Scientist: The target is a DUF3757 domain-containing protein from Pseudomonas.

Target sequence: MKYSILPAPGNKKLLRVSKVFSAGLLSLFALAGTVYAADEMCPQVSNIMAQSISPERGFTYTANAIRGGWKGENPGATESYLDKVQFTSAAIRQTTDNGNPVYFVACDYEGEGKAGVRMSQRFPTPAKPVGGAWKDNFCSAGLSECAFKFD

Starting binder sequence: MSLEELDEAFDVAMDRAQDSEFVPGLGKLAVLLRKYYDARRAGRPASDPEVRRIAEQIRERARKIGPDPELEALVEKFLAA

The two are predicted to dock like this:
Amino acid sequence: MKYSILPAPGNKKLLRVSKVFSAGLLSLFALAGTVYAADEMCPQVSNIMAQSISPERGFTYTANAIRGGWKGENPGATESYLDKVQFTSAAIRQTTDNGNPVYFVACDYEGEGKAGVRMSQRFPTPAKPVGGAWKDNFCSAGLSECAFKFD
Amino acid sequence: MSLEELDEAFDVAMDRAQDSEFVPGLGKLAVLLRKYYDARRAGRPASDPEVRRIAEQIRERARKIGPDPELEALVEKFLAA
Repeated sequence: MKYSILPAPGNKKLLRVSKVFSAGLLSLFALAGTVYAADEMCPQVSNIMAQSISPERGFTYTANAIRGGWKGENPGATESYLDKVQFTSAAIRQTTDNGNPVYFVACDYEGEGKAGVRMSQRFPTPAKPVGGAWKDNFCSAGLSECAFKFD
Repeated sequence: MSLEELDEAFDVAMDRAQDSEFVPGLGKLAVLLRKYYDARRAGRPASDPEVRRIAEQIRERARKIGPDPELEALVEKFLAA
């Protein structure tokens, strides 16, 4: 008992359809290379560098960023606190300097007791929140949930 | 209770707590202020034990940020609303 499936010459027409579909798929490679604007976020605490102001008291903080750098100060600190804090919040803020708007993002890192670091960066335009964890330009979720971007 | 008074006192306290670029501890204060506000806006009274606990955390944080009588006064006005 054998199945006699005889491929007639007409079955070769299906190869033509297959070739058409294959040729159509190759043209899609010409559309590669979409560009996405990168979301930005507060620095990871591991990327924050601390500098003592004096032997007795005070620290300044820096972290590198794509658009310049993050800065922080804690003039009352007796230690850097970087081993005792974690990211807690970001805020998108505006203030004025000599009547001109100043746009900044503030990033907060908090721990027990007096442990605390605030990093900020100024921008030429206001940051826009990214994602649903923001409320009224304030975000108290994780670093990636508190992302922001610019036009 | 006036929700308008609560909303206004919250806005003033949050603005004070968030507008400094560099003062450490303000972020945790802002988190606590919002937590208290959200509970009160949802209808929980200031006498609720959990709401009272948050209020004490707010007072403690405000004192620890440093001597700032204006911040402490705005915080107390908010907590009294």

All structures and binding effects here are predictions, not measurements. What happens with D19Q and E21I?

Colleague: The predicted effect is negative. Binder Asp19 and Glu21 form salt bridges with target Arg93 and Arg122, respectively. Neutral replacements cannot keep those charge pairs, which may be why the variant has no reliable placement.

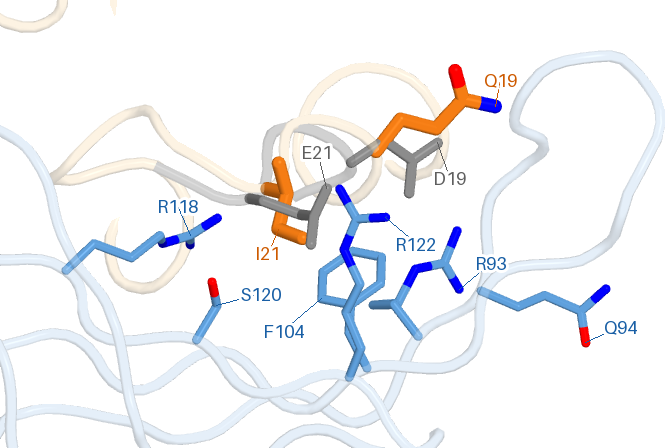
D19Q and E21I near target Arg93 and Arg122, with old side chains gray, new ones orange and target residues blue. In every panel, a dashed line is a polar contact in that particular model; the text follows the consensus of the predictions, so the two can differ.

Scientist: What about K28N with R34Y?

Colleague: Predicted affinity decreases. In the binder's second helix, Lys28 lies against target Glu110 and Arg34 pairs with target Asp136. Removing both positive charges beside acidic partners could explain why the docking becomes uncertain.

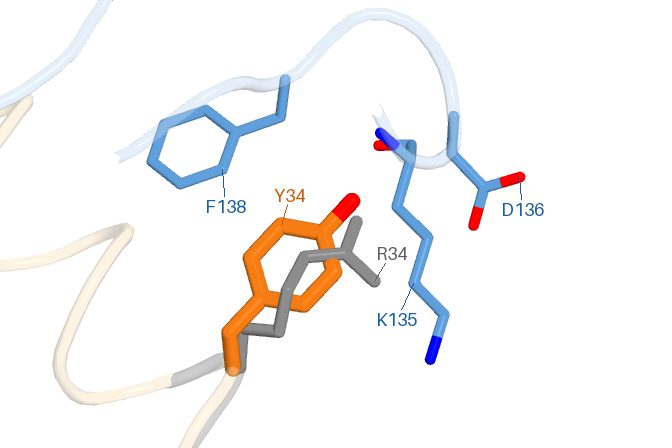
R34Y beside target Lys135, Asp136 and Phe138.

Scientist: And E21P with K28E?

Colleague: They come out behind in the prediction, without a dependable pose. Proline removes the charge that binder Glu21 offers target Arg122, while Glu28 would bring an acid near target Glu110. Either could be responsible.

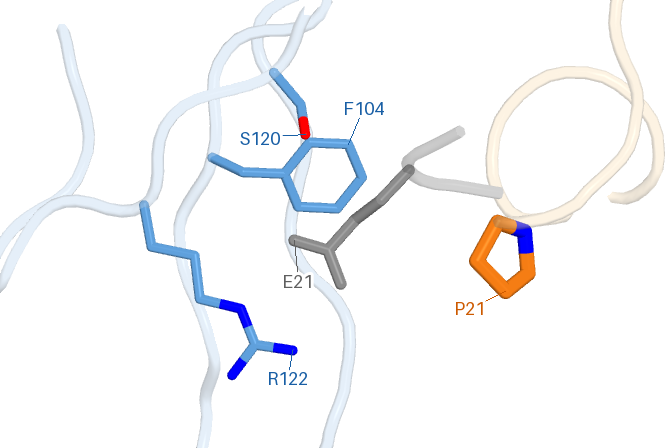
E21P near target Phe104, Ser120 and Arg122.

Scientist: Suppose E21P comes with G27S?

Colleague: That variant is predicted to bind more weakly, and its position is unresolved. Binder Gly27 skims target Ser89, Asp108 and Glu110, so serine might crowd them, but the proline confounds that reading.

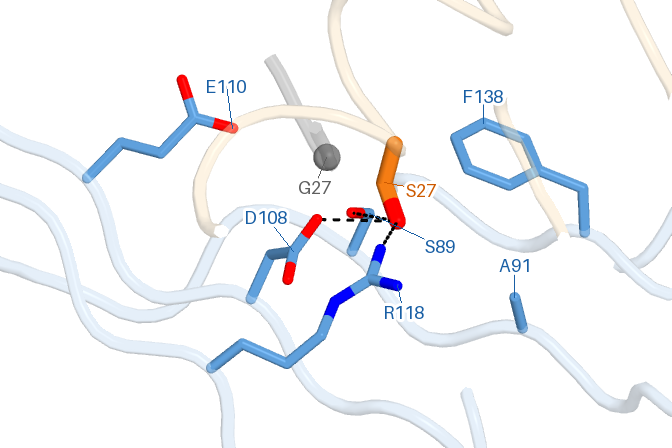
G27S near target Ser89, Asp108 and Glu110.

Scientist: How about R16E with E21P?

Colleague: The predicted effect is negative, again with uncertain docking. Binder Arg16 has no consistent target partner, so suspicion falls on replacing Glu21, whose backbone also hydrogen-bonds to target Ser120. Neither edit appears alone, though.

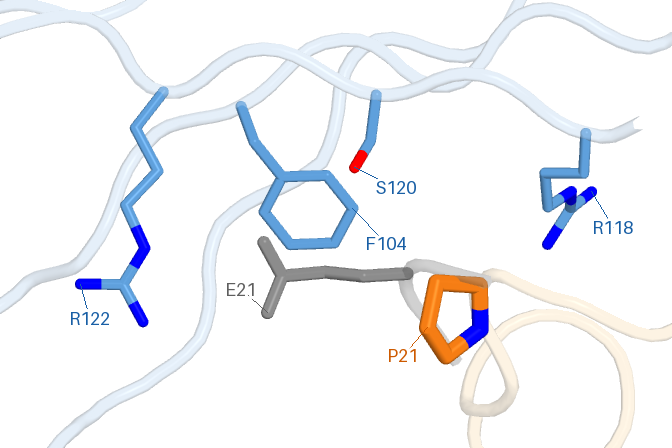
E21P beside target Arg118, Ser120 and Arg122.

Scientist: What does V31L do?

Colleague: Predicted affinity increases, and this becomes the template, the best design so far. Binder Val31 rests against target Phe138, whereas leucine only grazes Phe138 and Ser140. The contacts don't explain the gain.

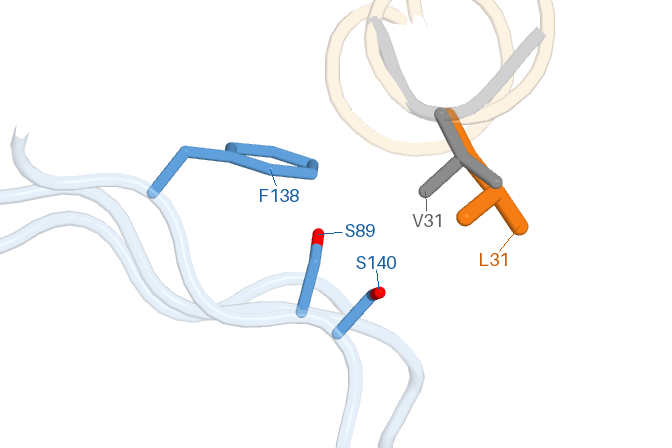
V31L near target Phe138 and Ser140.

Scientist: And E21L with K28E?

Colleague: They are predicted to weaken binding greatly, leaving no trustworthy pose. Leucine cannot pair with target Arg122 as binder Glu21 does, and Glu28 may repel target Glu110, where lysine was complementary.

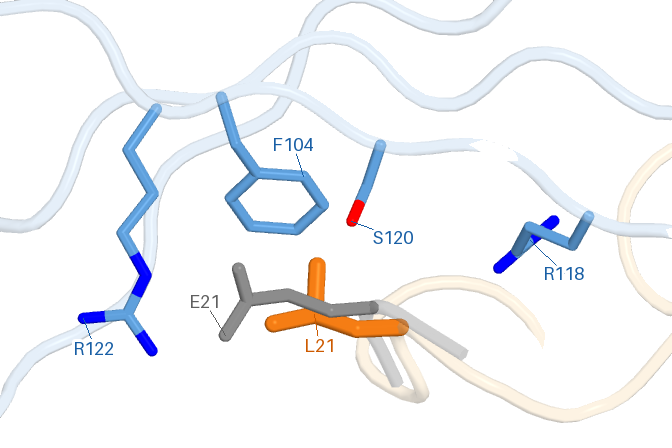
E21L near target Phe104, Ser120 and Arg122.

Scientist: What about A17V with F22Y?

Colleague: The pair comes out far ahead in the prediction and becomes the template. In the binder's loop, Phe22 lay against target Lys71, Gly72 and Glu73. With the binder repositioned, Tyr22 lies along target Gly116, Val117 and Arg118, hydrogen-bonding to Glu110 and the Val117 backbone. Binder Glu21 gives up its contacts with target Phe104 and Ser120. Binder Val17, previously an alanine with no regular contact, only brushes target Arg118, so tyrosine seems the likelier contributor.

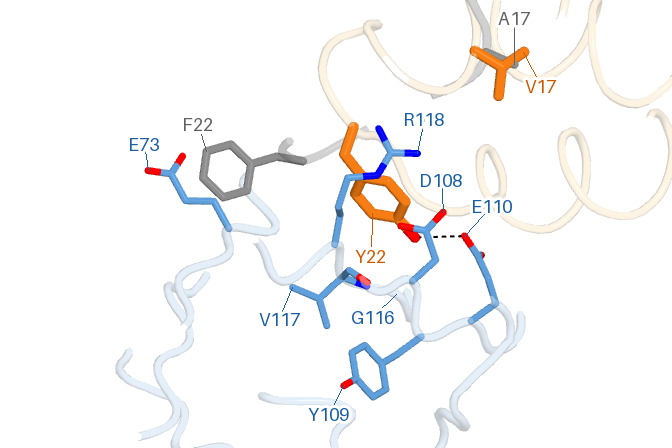
F22Y and A17V near target Glu110, Val117 and Arg118.

Scientist: What does Y22P do?

Colleague: Predicted affinity decreases sharply, and the docking is uncertain. Proline has neither the aromatic ring nor the hydroxyl, so it presumably cannot hold the binder's loop against target Glu110 and Val117.

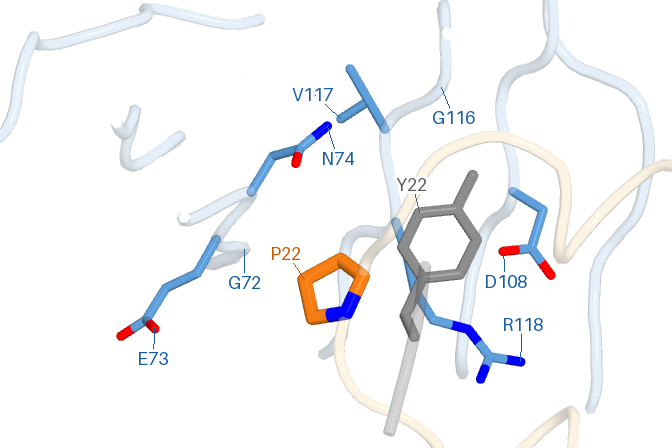
Y22P near target Gly116, Val117 and Arg118.

Scientist: And Y22F, restoring phenylalanine?

Colleague: It is predicted to bind much more weakly, with no settled placement. Only the hydroxyl is removed, which suggests that tyrosine's hydrogen bonds to target Glu110 and Val117 are central. A ring alone seems insufficient, even with binder Val17 retained.

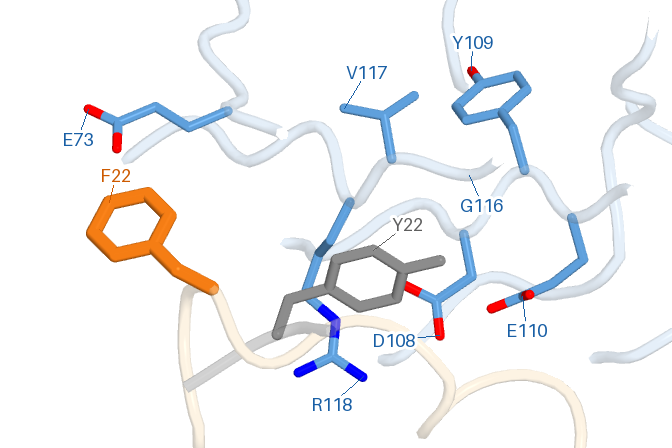
Y22F near target Glu110, Val117 and Arg118.

Scientist: What about reverting with L31V?

Colleague: The predicted effect is positive, so valine returns to the template. Binder Leu31 now contacts target Thr88 and Ser140. Valine keeps Ser140, and binder Pro24 gains contact with target Gly116. Leucine was favored before the binder moved, so the preferred size may depend on the pose.

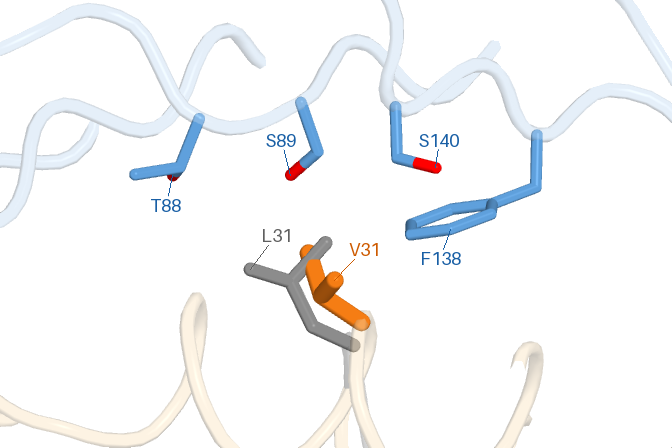
L31V beside target Thr88 and Ser140.

Scientist: How do A30L and I65V fare?

Colleague: They are predicted to strengthen binding, and both join the template. Like alanine, binder Leu30 meets target Phe138, plausibly covering more of its hydrophobic ring. Position 65, in the binder's third helix, has no lasting target contact either way. Binder Arg34 gains a hydrogen bond to the target's Ala133 backbone, and binder Tyr37 meets target Lys135, which loses its salt bridge to binder Asp38. The edits' shares can't be separated.

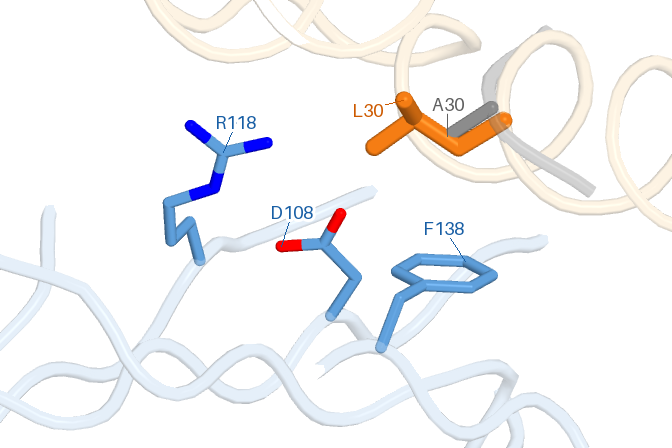
A30L near target Asp108, Arg118 and Phe138.

Scientist: And K28Y with L74F?

Colleague: Predicted affinity is essentially unchanged, so the template stays. Binder Lys28 hydrogen-bonds to the target's Gly111 backbone and pairs with Glu112. Tyrosine instead lies against target Thr88, Glu110 and Gly111, perhaps trading polar bonds for packing. Binder position 74 has no regular target contact with either residue.

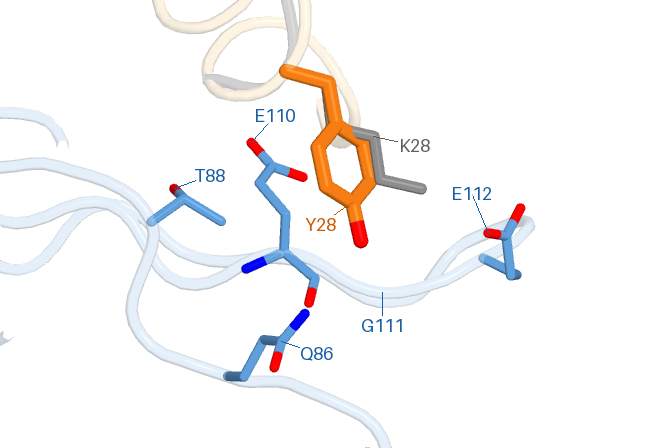
K28Y near target Thr88, Glu110 and Glu112.

Scientist: What about Y22R with Y37A?

Colleague: They come out far behind in the prediction, with no reliable pose. Arginine might pair with target Glu110, but it lacks tyrosine's shape and could repel target Arg118. Alanine also removes the binder ring that rests on target Lys135.

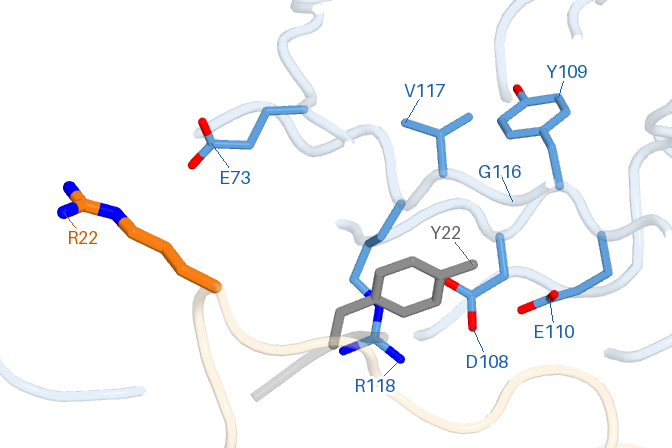
Y22R near target Glu110, Val117 and Arg118.

Scientist: How does L26Q with K28E turn out?

Colleague: The variant is predicted to bind more weakly. Binder Gln26 hydrogen-bonds to target Arg118, which leucine only grazed. However, binder Glu28 loses lysine's bonds to target Gly111 and Glu112 and sits near the negative Glu110. Repulsion plausibly outweighs the new bond.

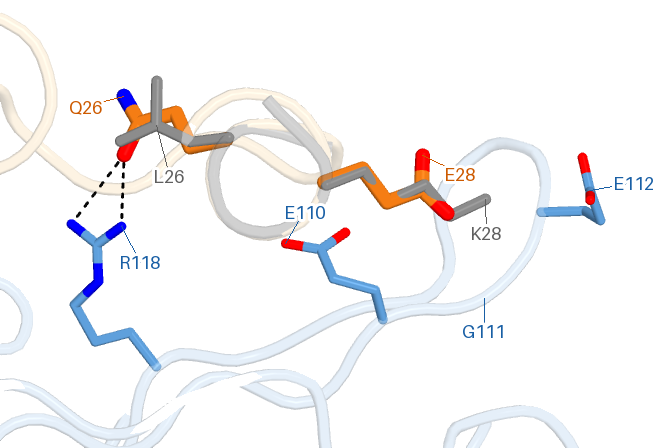
K28E and L26Q near target Glu110, Glu112 and Arg118.

Scientist: And V31P?

Colleague: The predicted effect is strongly negative, and the placement is doubtful. Binder Val31 nestles against target Thr88 and Ser140. Proline lacks the backbone hydrogen a helix needs, so it probably distorts this stretch of the second helix.

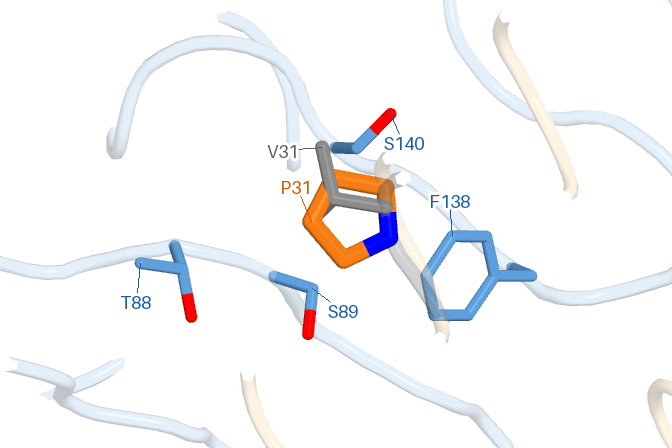
V31P beside target Thr88 and Ser140.

Scientist: What does Y22Q do?

Colleague: It is predicted to weaken binding greatly, again without a dependable pose. Glutamine can hydrogen-bond, but has no ring to lay along target Gly116 through Arg118. Taken with phenylalanine, this suggests the site needs ring and hydroxyl together.

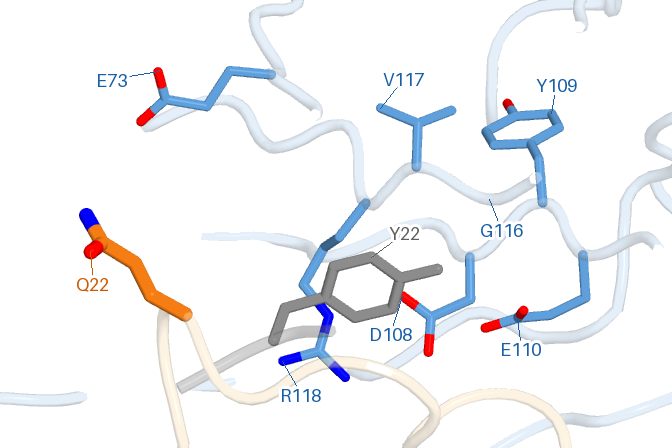
Y22Q near target Glu110, Gly116 and Arg118.

Scientist: What about M14Q with L30F?

Colleague: Predicted affinity decreases steeply. Binder Met14 and Leu30 both contact target Phe138. Gln14 meets target Arg93 instead, while Phe30 stays on Phe138. The binder shifts, and its Tyr22 loses the hydrogen bond to target Glu110. Lost hydrophobic contact or excess bulk could be the cause.

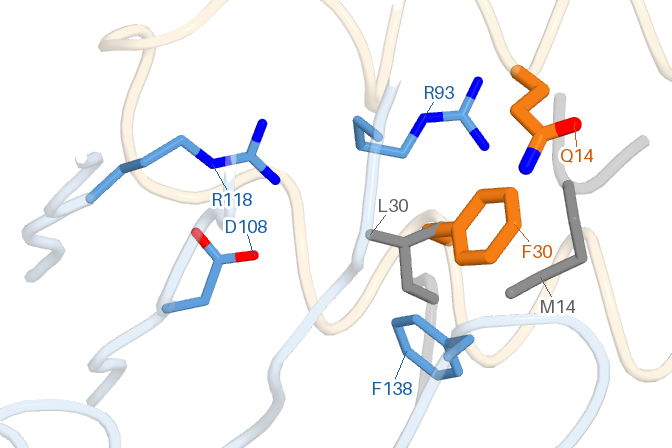
L30F and M14Q near target Arg93 and Phe138.

Scientist: And D19N with G27N?

Colleague: That pair comes out far behind in the prediction, in a different pose. Binder Asn19 loses the salt bridge to target Arg93 and just brushes Gln94 and Thr95. Binder Gly27 bonded through its backbone to target Glu110, whereas Asn27 hydrogen-bonds to several residues, including target Ser89 and Arg118. Its side chain may force the rearrangement, but the lost charge could matter too.

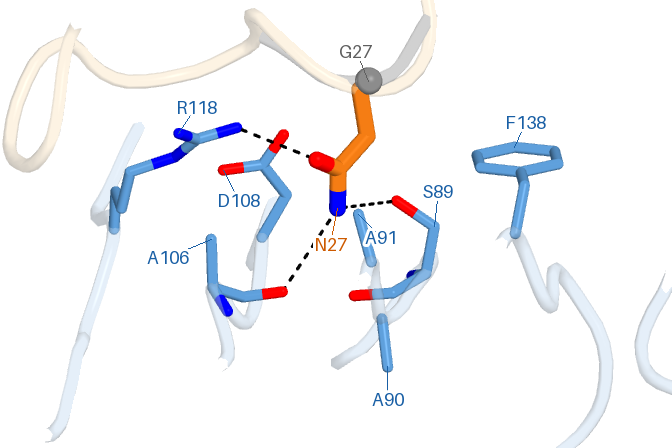
G27N near target Ser89, Asp108 and Arg118.

Scientist: Which design is best overall?

Colleague: The template carrying A17V, F22Y, A30L and I65V. It is predicted to bind far more tightly than the start, with a confidently modelled interface.

Its sequence is: MSLEELDEAFDVAMDRVQDSEYVPGLGKLLVLLRKYYDARRAGRPASDPEVRRIAEQIRERARKVGPDPELEALVEKFLAA

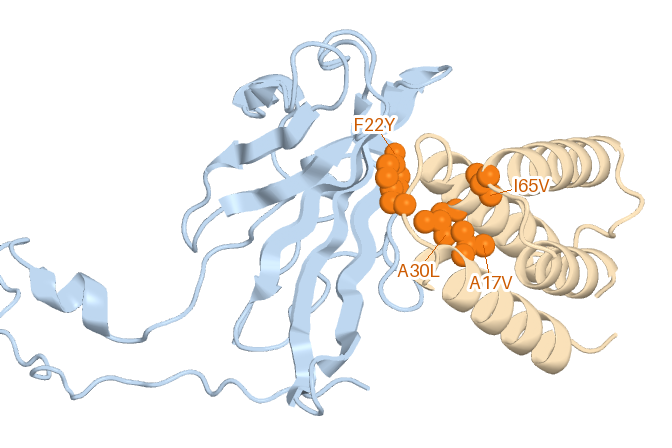
The final complex, with the target pale blue, the binder pale orange and side chains that differ from the start as orange spheres.

Scientist: What does this target want from a binder?

Colleague: Most clearly, the predictions favor tyrosine at binder position 22, with its ring along target Gly116 through Arg118 and its hydroxyl available to Glu110 and Val117. With less isolated evidence, they favor hydrophobic Met14 and Leu30 around target Phe138, acidic Asp19 opposite target Arg93, and tiny Gly27, whose backbone bonds to target Glu110. Binder Arg34 and Tyr37 engage the target's loop around Lys135.

In the final pose, compact valine suits binder position 31, against target Thr88 and Ser140. Position 28 suits lysine and appears to tolerate tyrosine. The predictions argue against an acid there, near target Glu110 and Glu112, against proline at 31, and against every tested replacement for Tyr22.